# Antibody substitutions at a loop of a PemK family regulator

An arginine on a loop of the target, a PemK family transcriptional regulator, reached between the two chains of the starting antibody Fv and formed a salt bridge with each. All structures and binding outcomes here were computed rather than measured.

Target: MLRGEVWWAEMPLPAGRRPVLLLSRNSAYKVRTSVTVALITRTVRGIPVEVPLGRDDAMPENCVVNLDNILTIPRSKLIERITELSPSKMGAVAKAVIFALDLEI

Starting design: VH: EVQLVQSGAEVKKPGASVKVSCKASGYTFTNYAMHWVRQAPGQGLEWIGGIWPLRGTAKYRQKFQGRVTMTADTSTSTVYMELSSLRSEDTAVYYCARDNNDETENEHKSGFAVWGQGTLVTVSS VL: DVQVTQSPSSLSASVGDRVTITCRSSQSLLLFSGGNALSWYLHKPGKAPQLLIYEASNRASGVPDRFSGSGSGTDFTLTISSLQPEDFATYYCMQSYRLPDTFGQGTKVEIK

A model of the two together, with the target as the first chain:
Amino acid sequence: MLRGEVWWAEMPLPAGRRPVLLLSRNSAYKVRTSVTVALITRTVRGIPVEVPLGRDDAMPENCVVNLDNILTIPRSKLIERITELSPSKMGAVAKAVIFALDLEI
Amino acid sequence: EVQLVQSGAEVKKPGASVKVSCKASGYTFTNYAMHWVRQAPGQGLEWIGGIWPLRGTAKYRQKFQGRVTMTADTSTSTVYMELSSLRSEDTAVYYCARDNNDETENEHKSGFAVWGQGTLVTVSS
Amino acid sequence: DVQVTQSPSSLSASVGDRVTITCRSSQSLLLFSGGNALSWYLHKPGKAPQLLIYEASNRASGVPDRFSGSGSGTDFTLTISSLQPEDFATYYCMQSYRLPDTFGQGTKVEIK
Repeated sequence: MLRGEVWWAEMPLPAGRRPVLLLSRNSAYKVRTSVTVALITRTVRGIPVEVPLGRDDAMPENCVVNLDNILTIPRSKLIERITELSPSKMGAVAKAVIFALDLEI
Repeated sequence: EVQLVQSGAEVKKPGASVKVSCKASGYTFTNYAMHWVRQAPGQGLEWIGGIWPLRGTAKYRQKFQGRVTMTADTSTSTVYMELSSLRSEDTAVYYCARDNNDETENEHKSGFAVWGQGTLVTVSS
Repeated sequence: DVQVTQSPSSLSASVGDRVTITCRSSQSLLLFSGGNALSWYLHKPGKAPQLLIYEASNRASGVPDRFSGSGSGTDFTLTISSLQPEDFATYYCMQSYRLPDTFGQGTKVEIK
């Protein structure tokens, strides 16, 4: 598990099985029982907190990372890795996090 | 109407390169990925790679990595596939095919409904 | 890579017969949208492949209703309910869950 990987995760109903983007720093995955993730959804609102993903990111379908939906979940809820996002895409994710959390940098 | 029109047949020697064109019409060119699929004589269909003009990315099957380049010219709505270091086993009909999926929409549609007519590439000594 | 394997490799049938072709994937093709990233094509010599079925079970525009698709996850079926003379062709399944997109080896359907 590394930051920038996309995994299938078991989320509470009604969401159920959903893809999530790993956001925790790389060192966290070896030592922590919980990890910070962003939800990936099909619903697009076209706002700065959304980062589009597609088949050229090795996702099975078009979707968005929604950085308004940042969660901490048990590591044991991560089921299967789907892909790893490029550095360029993770740059877009970083900008979306800055916007979503109103960070000053 | 949505159409894909490919360049004509090519005859090449081993070690040469070939560049096949696929001109699209009848739709918003940048909204859809374009794939290349080939069929060698007596063989099945083989995916070579695809290009996503909206994102400016191309992805290739590993066996072609380093020998294939796919490019798009948005001003002419044309996709190109260049295959280098040709061998006799590269003799095939090469098809362009448009992904059903509109990259600007959420609804996923799998498969390729629109195909070019095919381009025969013959590699012979 | 995701592999898809068709069965049978070839078959002979009479006009009016029900024909069934199977496609098995090495991993699940189930999308979180609920669909499956599996499509079926008809291919005749000298012509481009023709999409018959997309998302495992949806008939493409202009495809006769004798063609139907079913299945989910790893196991998929194309059925021709009443074989016609024009259905002589090679049929392919293709997965599009994960690049590279991969085709089955093909099933040649011959009319007796």

HC and LC mark the antibody's heavy and light chains, each numbered sequentially. The arginine, target Arg55, paired with HC Asp99 and LC Asp101. Nearby, CDR-H2 met target Asp56, CDR-H3 reached target Asn62, and CDR-L1 covered target Trp8, Pro60 and Glu61.

## LC Q27H

Once LC Q27H was in the sequence, predicted affinity rose above that of the starting design. The CDR-L1 glutamine had only grazed target Glu80, whereas histidine hydrogen-bonded to it. The more rigid side chain may have presented a better-placed donor to the carboxylate, outweighing the loss of the LC Arg98 hydrogen bond to the backbone of target Ile82. This mutant became the running best.

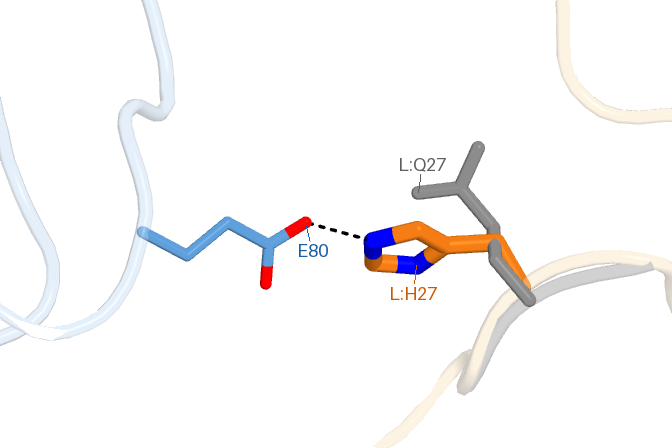
LC Q27H beside target Glu80, with the old side chain gray, the new one orange and the target blue. The close-ups each come from a single predicted structure, whose polar contacts are dashed; a bond that most other predictions lack is treated as absent in the text.

## HC W52F/S110T and LC L99F

With HC W52F/S110T and LC L99F, the modelled hold on the target was stronger. HC Phe52 lay against target Arg55 and Asp56 as tryptophan had, and LC Phe99 took over leucine's contact with target Arg55. HC position 110 had no stable contact before or after.

Elsewhere, HC Arg55 gained a salt bridge to target Asp57, and HC Glu103 engaged target Gly54 and the Arg55 backbone, while HC Lys59 left target Asp56. An aromatic ring can suit arginine's flat guanidinium group, but no single substitution could be credited. All three were carried forward.

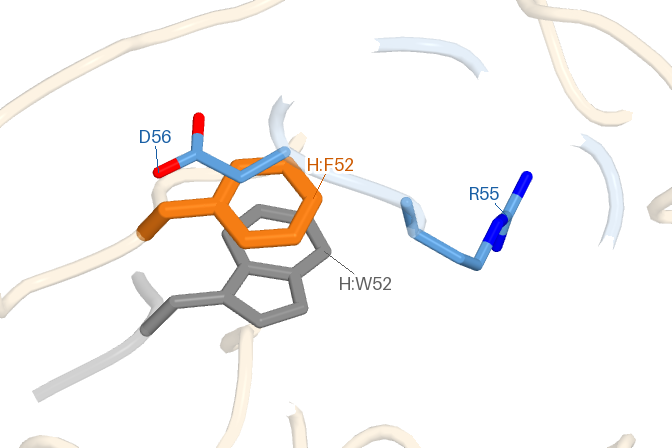
HC W52F with target Arg55 and Asp56.

## LC L31E/S33P

LC L31E/S33P was predicted to impair binding severely. LC Leu31 had rested on target Pro60 and Glu61, while LC Ser33 touched target Arg42 and hydrogen-bonded to Glu61 through both backbone and side chain. The mutant could not be placed reliably, so its contacts were unknown. Glutamate may have repelled target Glu61, and proline lacks both the amide hydrogen and the hydroxyl of serine. Neither was kept.

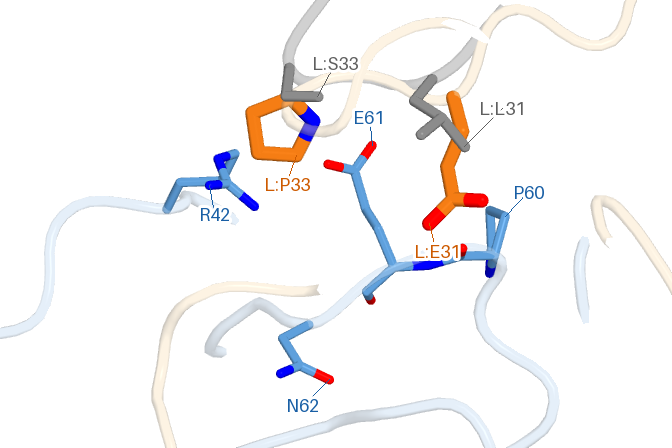
LC L31E/S33P laid onto the earlier design's pose, with target Arg42, Pro60, Glu61 and Asn62.

## HC N101M

With HC N101M in place, expected affinity fell. This CDR-H3 position traded a hydrogen bond to target Asn62 for packing against target Arg55 and Glu61. HC Asn106 gained a bond to the target Arg42 backbone, but the recently acquired contacts of HC Arg55 and HC Glu103 disappeared. Nonpolar methionine probably suited these polar surroundings poorly, and it was dropped.

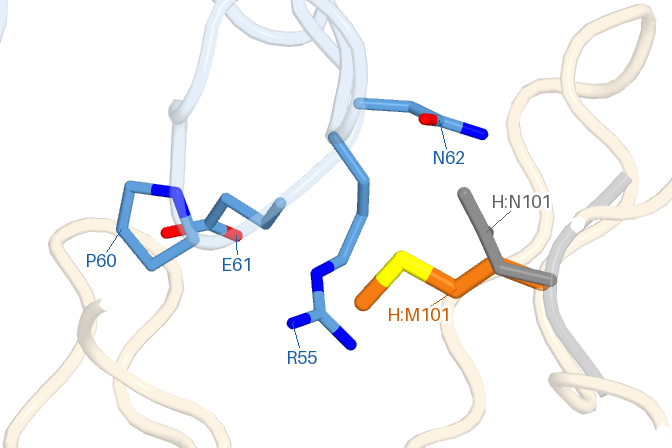
HC N101M with target Arg55, Pro60, Glu61 and Asn62.

## HC N101H/D102L and LC H27K

In the mutant combining HC N101H/D102L with LC H27K, the computed hold was far weaker. HC His101 kept the hydrogen bond to target Asn62 and added packing against target Arg55, but HC Leu102 lost the backbone bond that aspartate had made to target Asn62. LC Lys27 replaced the hydrogen bond to target Glu80 with a salt bridge, and LC Arg98 reached the target Arg81 backbone.

HC Arg55 and HC Glu103 lost the same contacts as in the preceding mutant. Bulkier residues may have displaced CDR-H3, although the individual effects could not be separated. The running best stood.

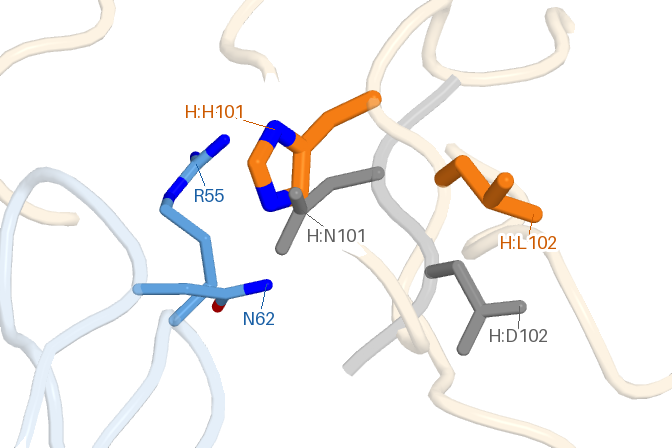
HC N101H/D102L with target Arg55 and Asn62.

## HC E105I/N106D

HC E105I/N106D was a probable wash for predicted binding. HC position 105 still bonded to target Asn62 through its backbone, which may explain why so different a side chain was tolerated. HC Asp106 touched target Val44 as the similarly shaped asparagine had. HC His108 lost contacts with target Arg55 and Asn62 at no evident net cost. The pair was not adopted.

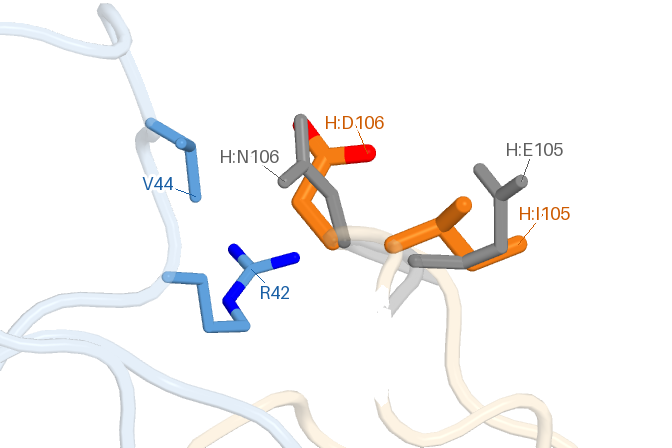
HC E105I/N106D with target Arg42 and Val44.

## HC F52Y

After HC F52Y, predicted affinity was essentially unchanged. Either ring lay against target Arg55 and Asp56, so the hydroxyl appeared to add little. LC Phe99 gained contact with target Ala58, while HC Asp99 lost its salt bridge and HC Glu103 lost contacts with target Gly54 and the Arg55 backbone. Phenylalanine stayed.

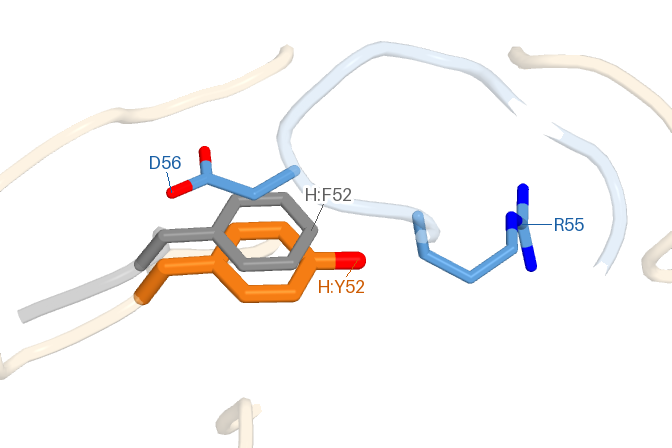
HC F52Y with target Arg55 and Asp56.

## LC F32I/D101Y

In the LC F32I/D101Y mutant, the modelled grip was weaker. LC Ile32 retained most of phenylalanine's contacts, including the backbone bond to target Glu61, but exchanged target Ile40 and Thr41 for Cys63. LC Tyr101 offered target Arg55 a hydrogen bond in place of a salt bridge.

HC Glu103 picked up a salt bridge to that arginine, while HC Phe52 left target Asp56 and HC Arg55 shifted from target Asp57 to Asp56. Removing the LC charge was a plausible cause, though not an isolated one. Both substitutions were discarded.

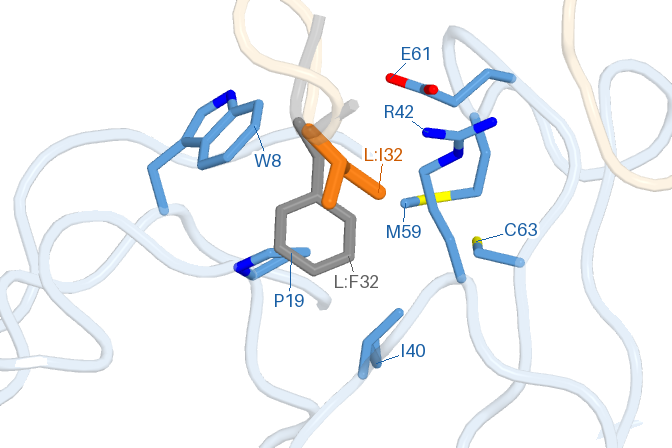
LC F32I with target Trp8, Pro19, Ile40, Arg42, Met59, Glu61 and Cys63.

## LC S96A

For LC S96A, the prediction was a wash. Serine and alanine at this CDR-L3 position both bonded to target Arg55 through the backbone, suggesting that the hydroxyl was dispensable. The running best kept serine.

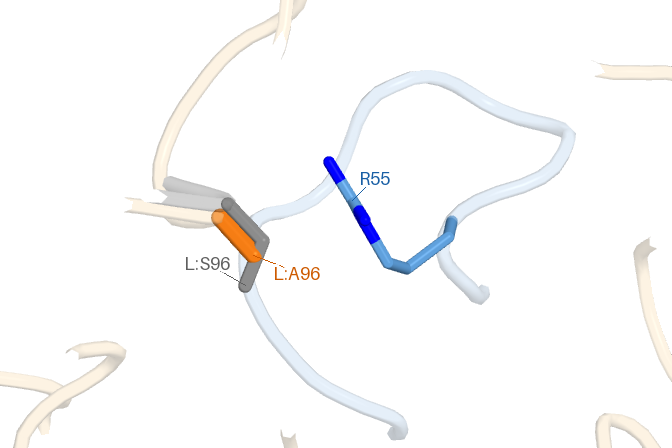
LC S96A with target Arg55.

## HC D102E/E103Q

Once HC D102E/E103Q was introduced, computed affinity stayed about level. HC Glu102 preserved the backbone bond to target Asn62. HC Glu103 had packed against target Gly54 and Arg55 and bonded to the target backbone at Arg55 and Asp56, whereas glutamine merely brushed target Asp56 and Asn62. The links from HC Arg55 to target Asp57 and HC Thr57 to target Asp56 also went. The contacts did not explain why these losses cost so little. Neither substitution was retained.

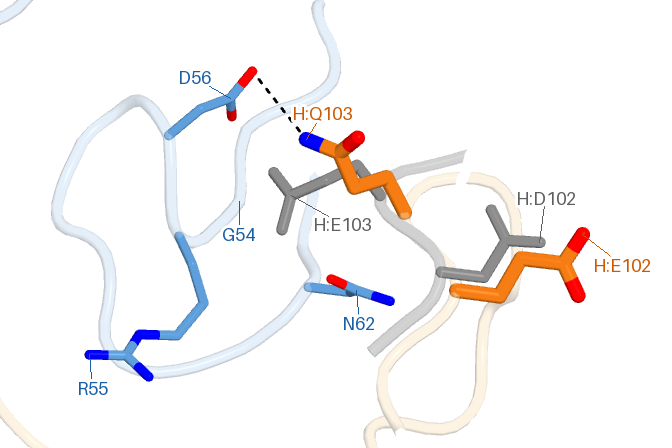
HC D102E/E103Q with target Gly54, Arg55, Asp56 and Asn62.

## HC N31S/H108S

The HC N31S/H108S mutant was predicted to hold the target more strongly. HC position 31, in CDR-H1, made no lasting contact in either form. HC Ser108 kept histidine's contacts with target Glu61 and the Asn62 backbone but gave up those with target Arg55 and Pro60.

Meanwhile, HC Arg55 and HC Lys59 settled against target Asp56, and LC Phe99 against target Ala58. A smaller CDR-H3 residue may have let neighbouring loops sit closer, but neither substitution was tested alone. Both entered the running best.

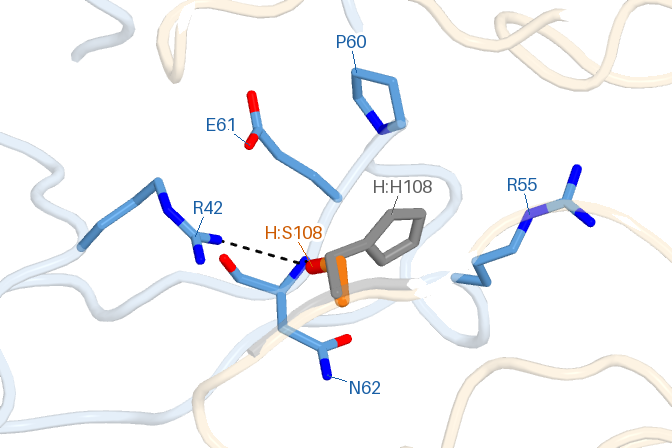
HC H108S with target Arg42, Arg55, Pro60, Glu61 and Asn62.

## LC F32V

LC F32V came out roughly neutral for modelled binding. Valine still touched target Trp8, Pro19 and Arg42 and kept the backbone bond to Glu61, but no longer packed against target Thr41, Glu61 or Cys63. HC Arg55 and HC Lys59 also lost their packing against target Asp56. This tolerance hinted that LC D101Y had been the costlier half of the earlier pair. Valine was not carried forward.

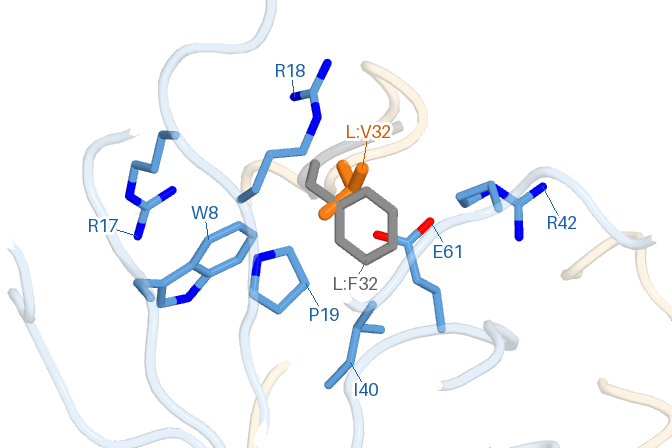
LC F32V with target Trp8, Arg17, Arg18, Pro19, Ile40, Arg42 and Glu61.

## HC E107D

With HC E107D in the sequence, expected affinity was about the same. Both residues bonded to target Asn62 through the backbone, so side-chain length apparently mattered little. Glutamate remained.

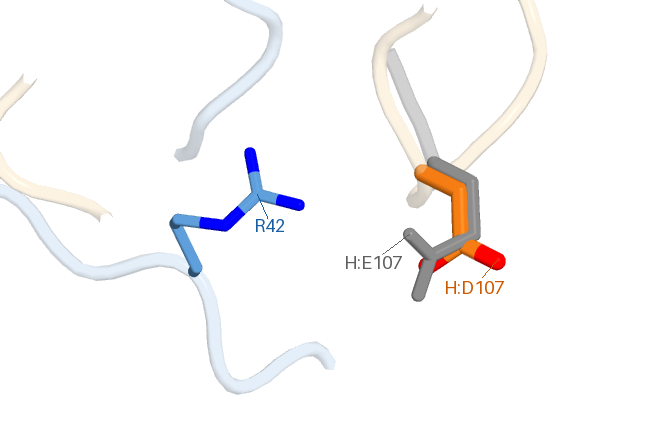
HC E107D with target Arg42.

## LC L30K/S33I

In the LC L30K/S33I mutant, the predicted hold was weaker. LC Leu30 had only skimmed target Trp8, and lysine stayed similarly peripheral beside target Trp8 and Arg17. LC Ile33 lost serine's hydrogen bonds to target Glu61 and scarcely reached Arg42, while LC Phe32 left target Thr41. The lost bonds offered the simplest explanation, although placing lysine near an arginine could also have contributed. The pair was rejected.

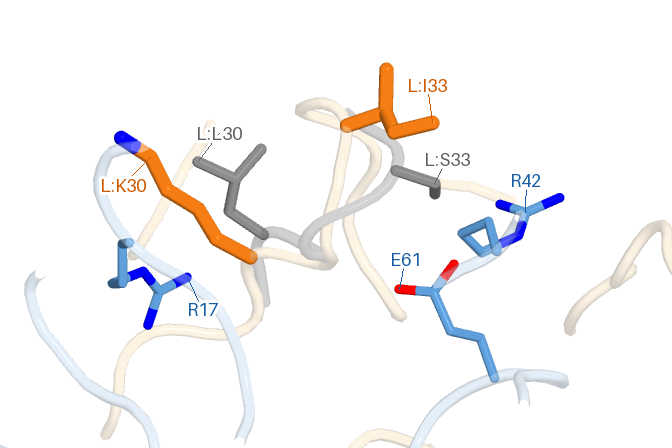
LC L30K/S33I with target Arg17, Arg42 and Glu61.

## HC N31S/W52F/H108S/S110T and LC Q27H/L99F

The best design overall carried these substitutions. Its interface was modelled with confidence, and its predicted binding was far better than the starting design's.

Final design: VH: EVQLVQSGAEVKKPGASVKVSCKASGYTFTSYAMHWVRQAPGQGLEWIGGIFPLRGTAKYRQKFQGRVTMTADTSTSTVYMELSSLRSEDTAVYYCARDNNDETENESKTGFAVWGQGTLVTVSS VL: DVQVTQSPSSLSASVGDRVTITCRSSHSLLLFSGGNALSWYLHKPGKAPQLLIYEASNRASGVPDRFSGSGSGTDFTLTISSLQPEDFATYYCMQSYRFPDTFGQGTKVEIK

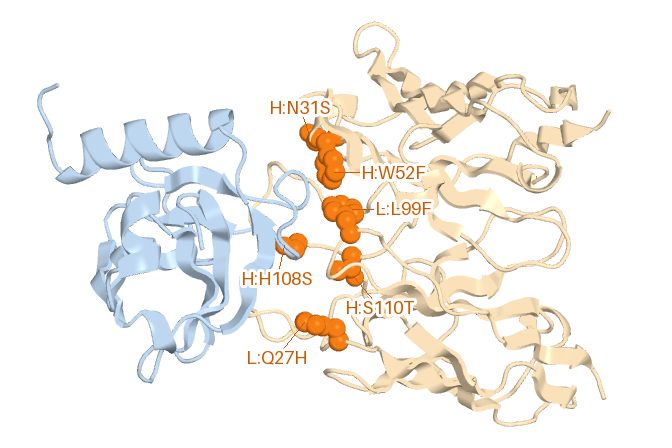
The final complex, with the target pale blue, the binder pale orange and side chains that differ from the start as orange spheres.

## What this target wanted from a binder

The predictions favored surrounding target Arg55 with acids at HC 99 and LC 101 and aromatic rings at HC 52 and LC 99, although the HC 99 salt bridge could lapse without evident cost. In CDR-L1, they favored histidine at 27 for target Glu80, hydrophobic residues at 31 and 32 (valine sufficed at 32), and serine at 33 for target Glu61. In CDR-H3, they favored asparagine at 101 for target Asn62 and, less certainly, a small polar residue at 108.

Positions that bonded through their backbone, namely HC 102, 105 and 107 and LC 96, tolerated substitutions that preserved the bond. The predictions argued against methionine at HC 101. On the evidence of combined substitutions only, they also disfavored adding bulk and hydrophobicity across HC 101 and 102, removing the charge at LC 101, placing an acid at LC 31, and putting proline or isoleucine at LC 33.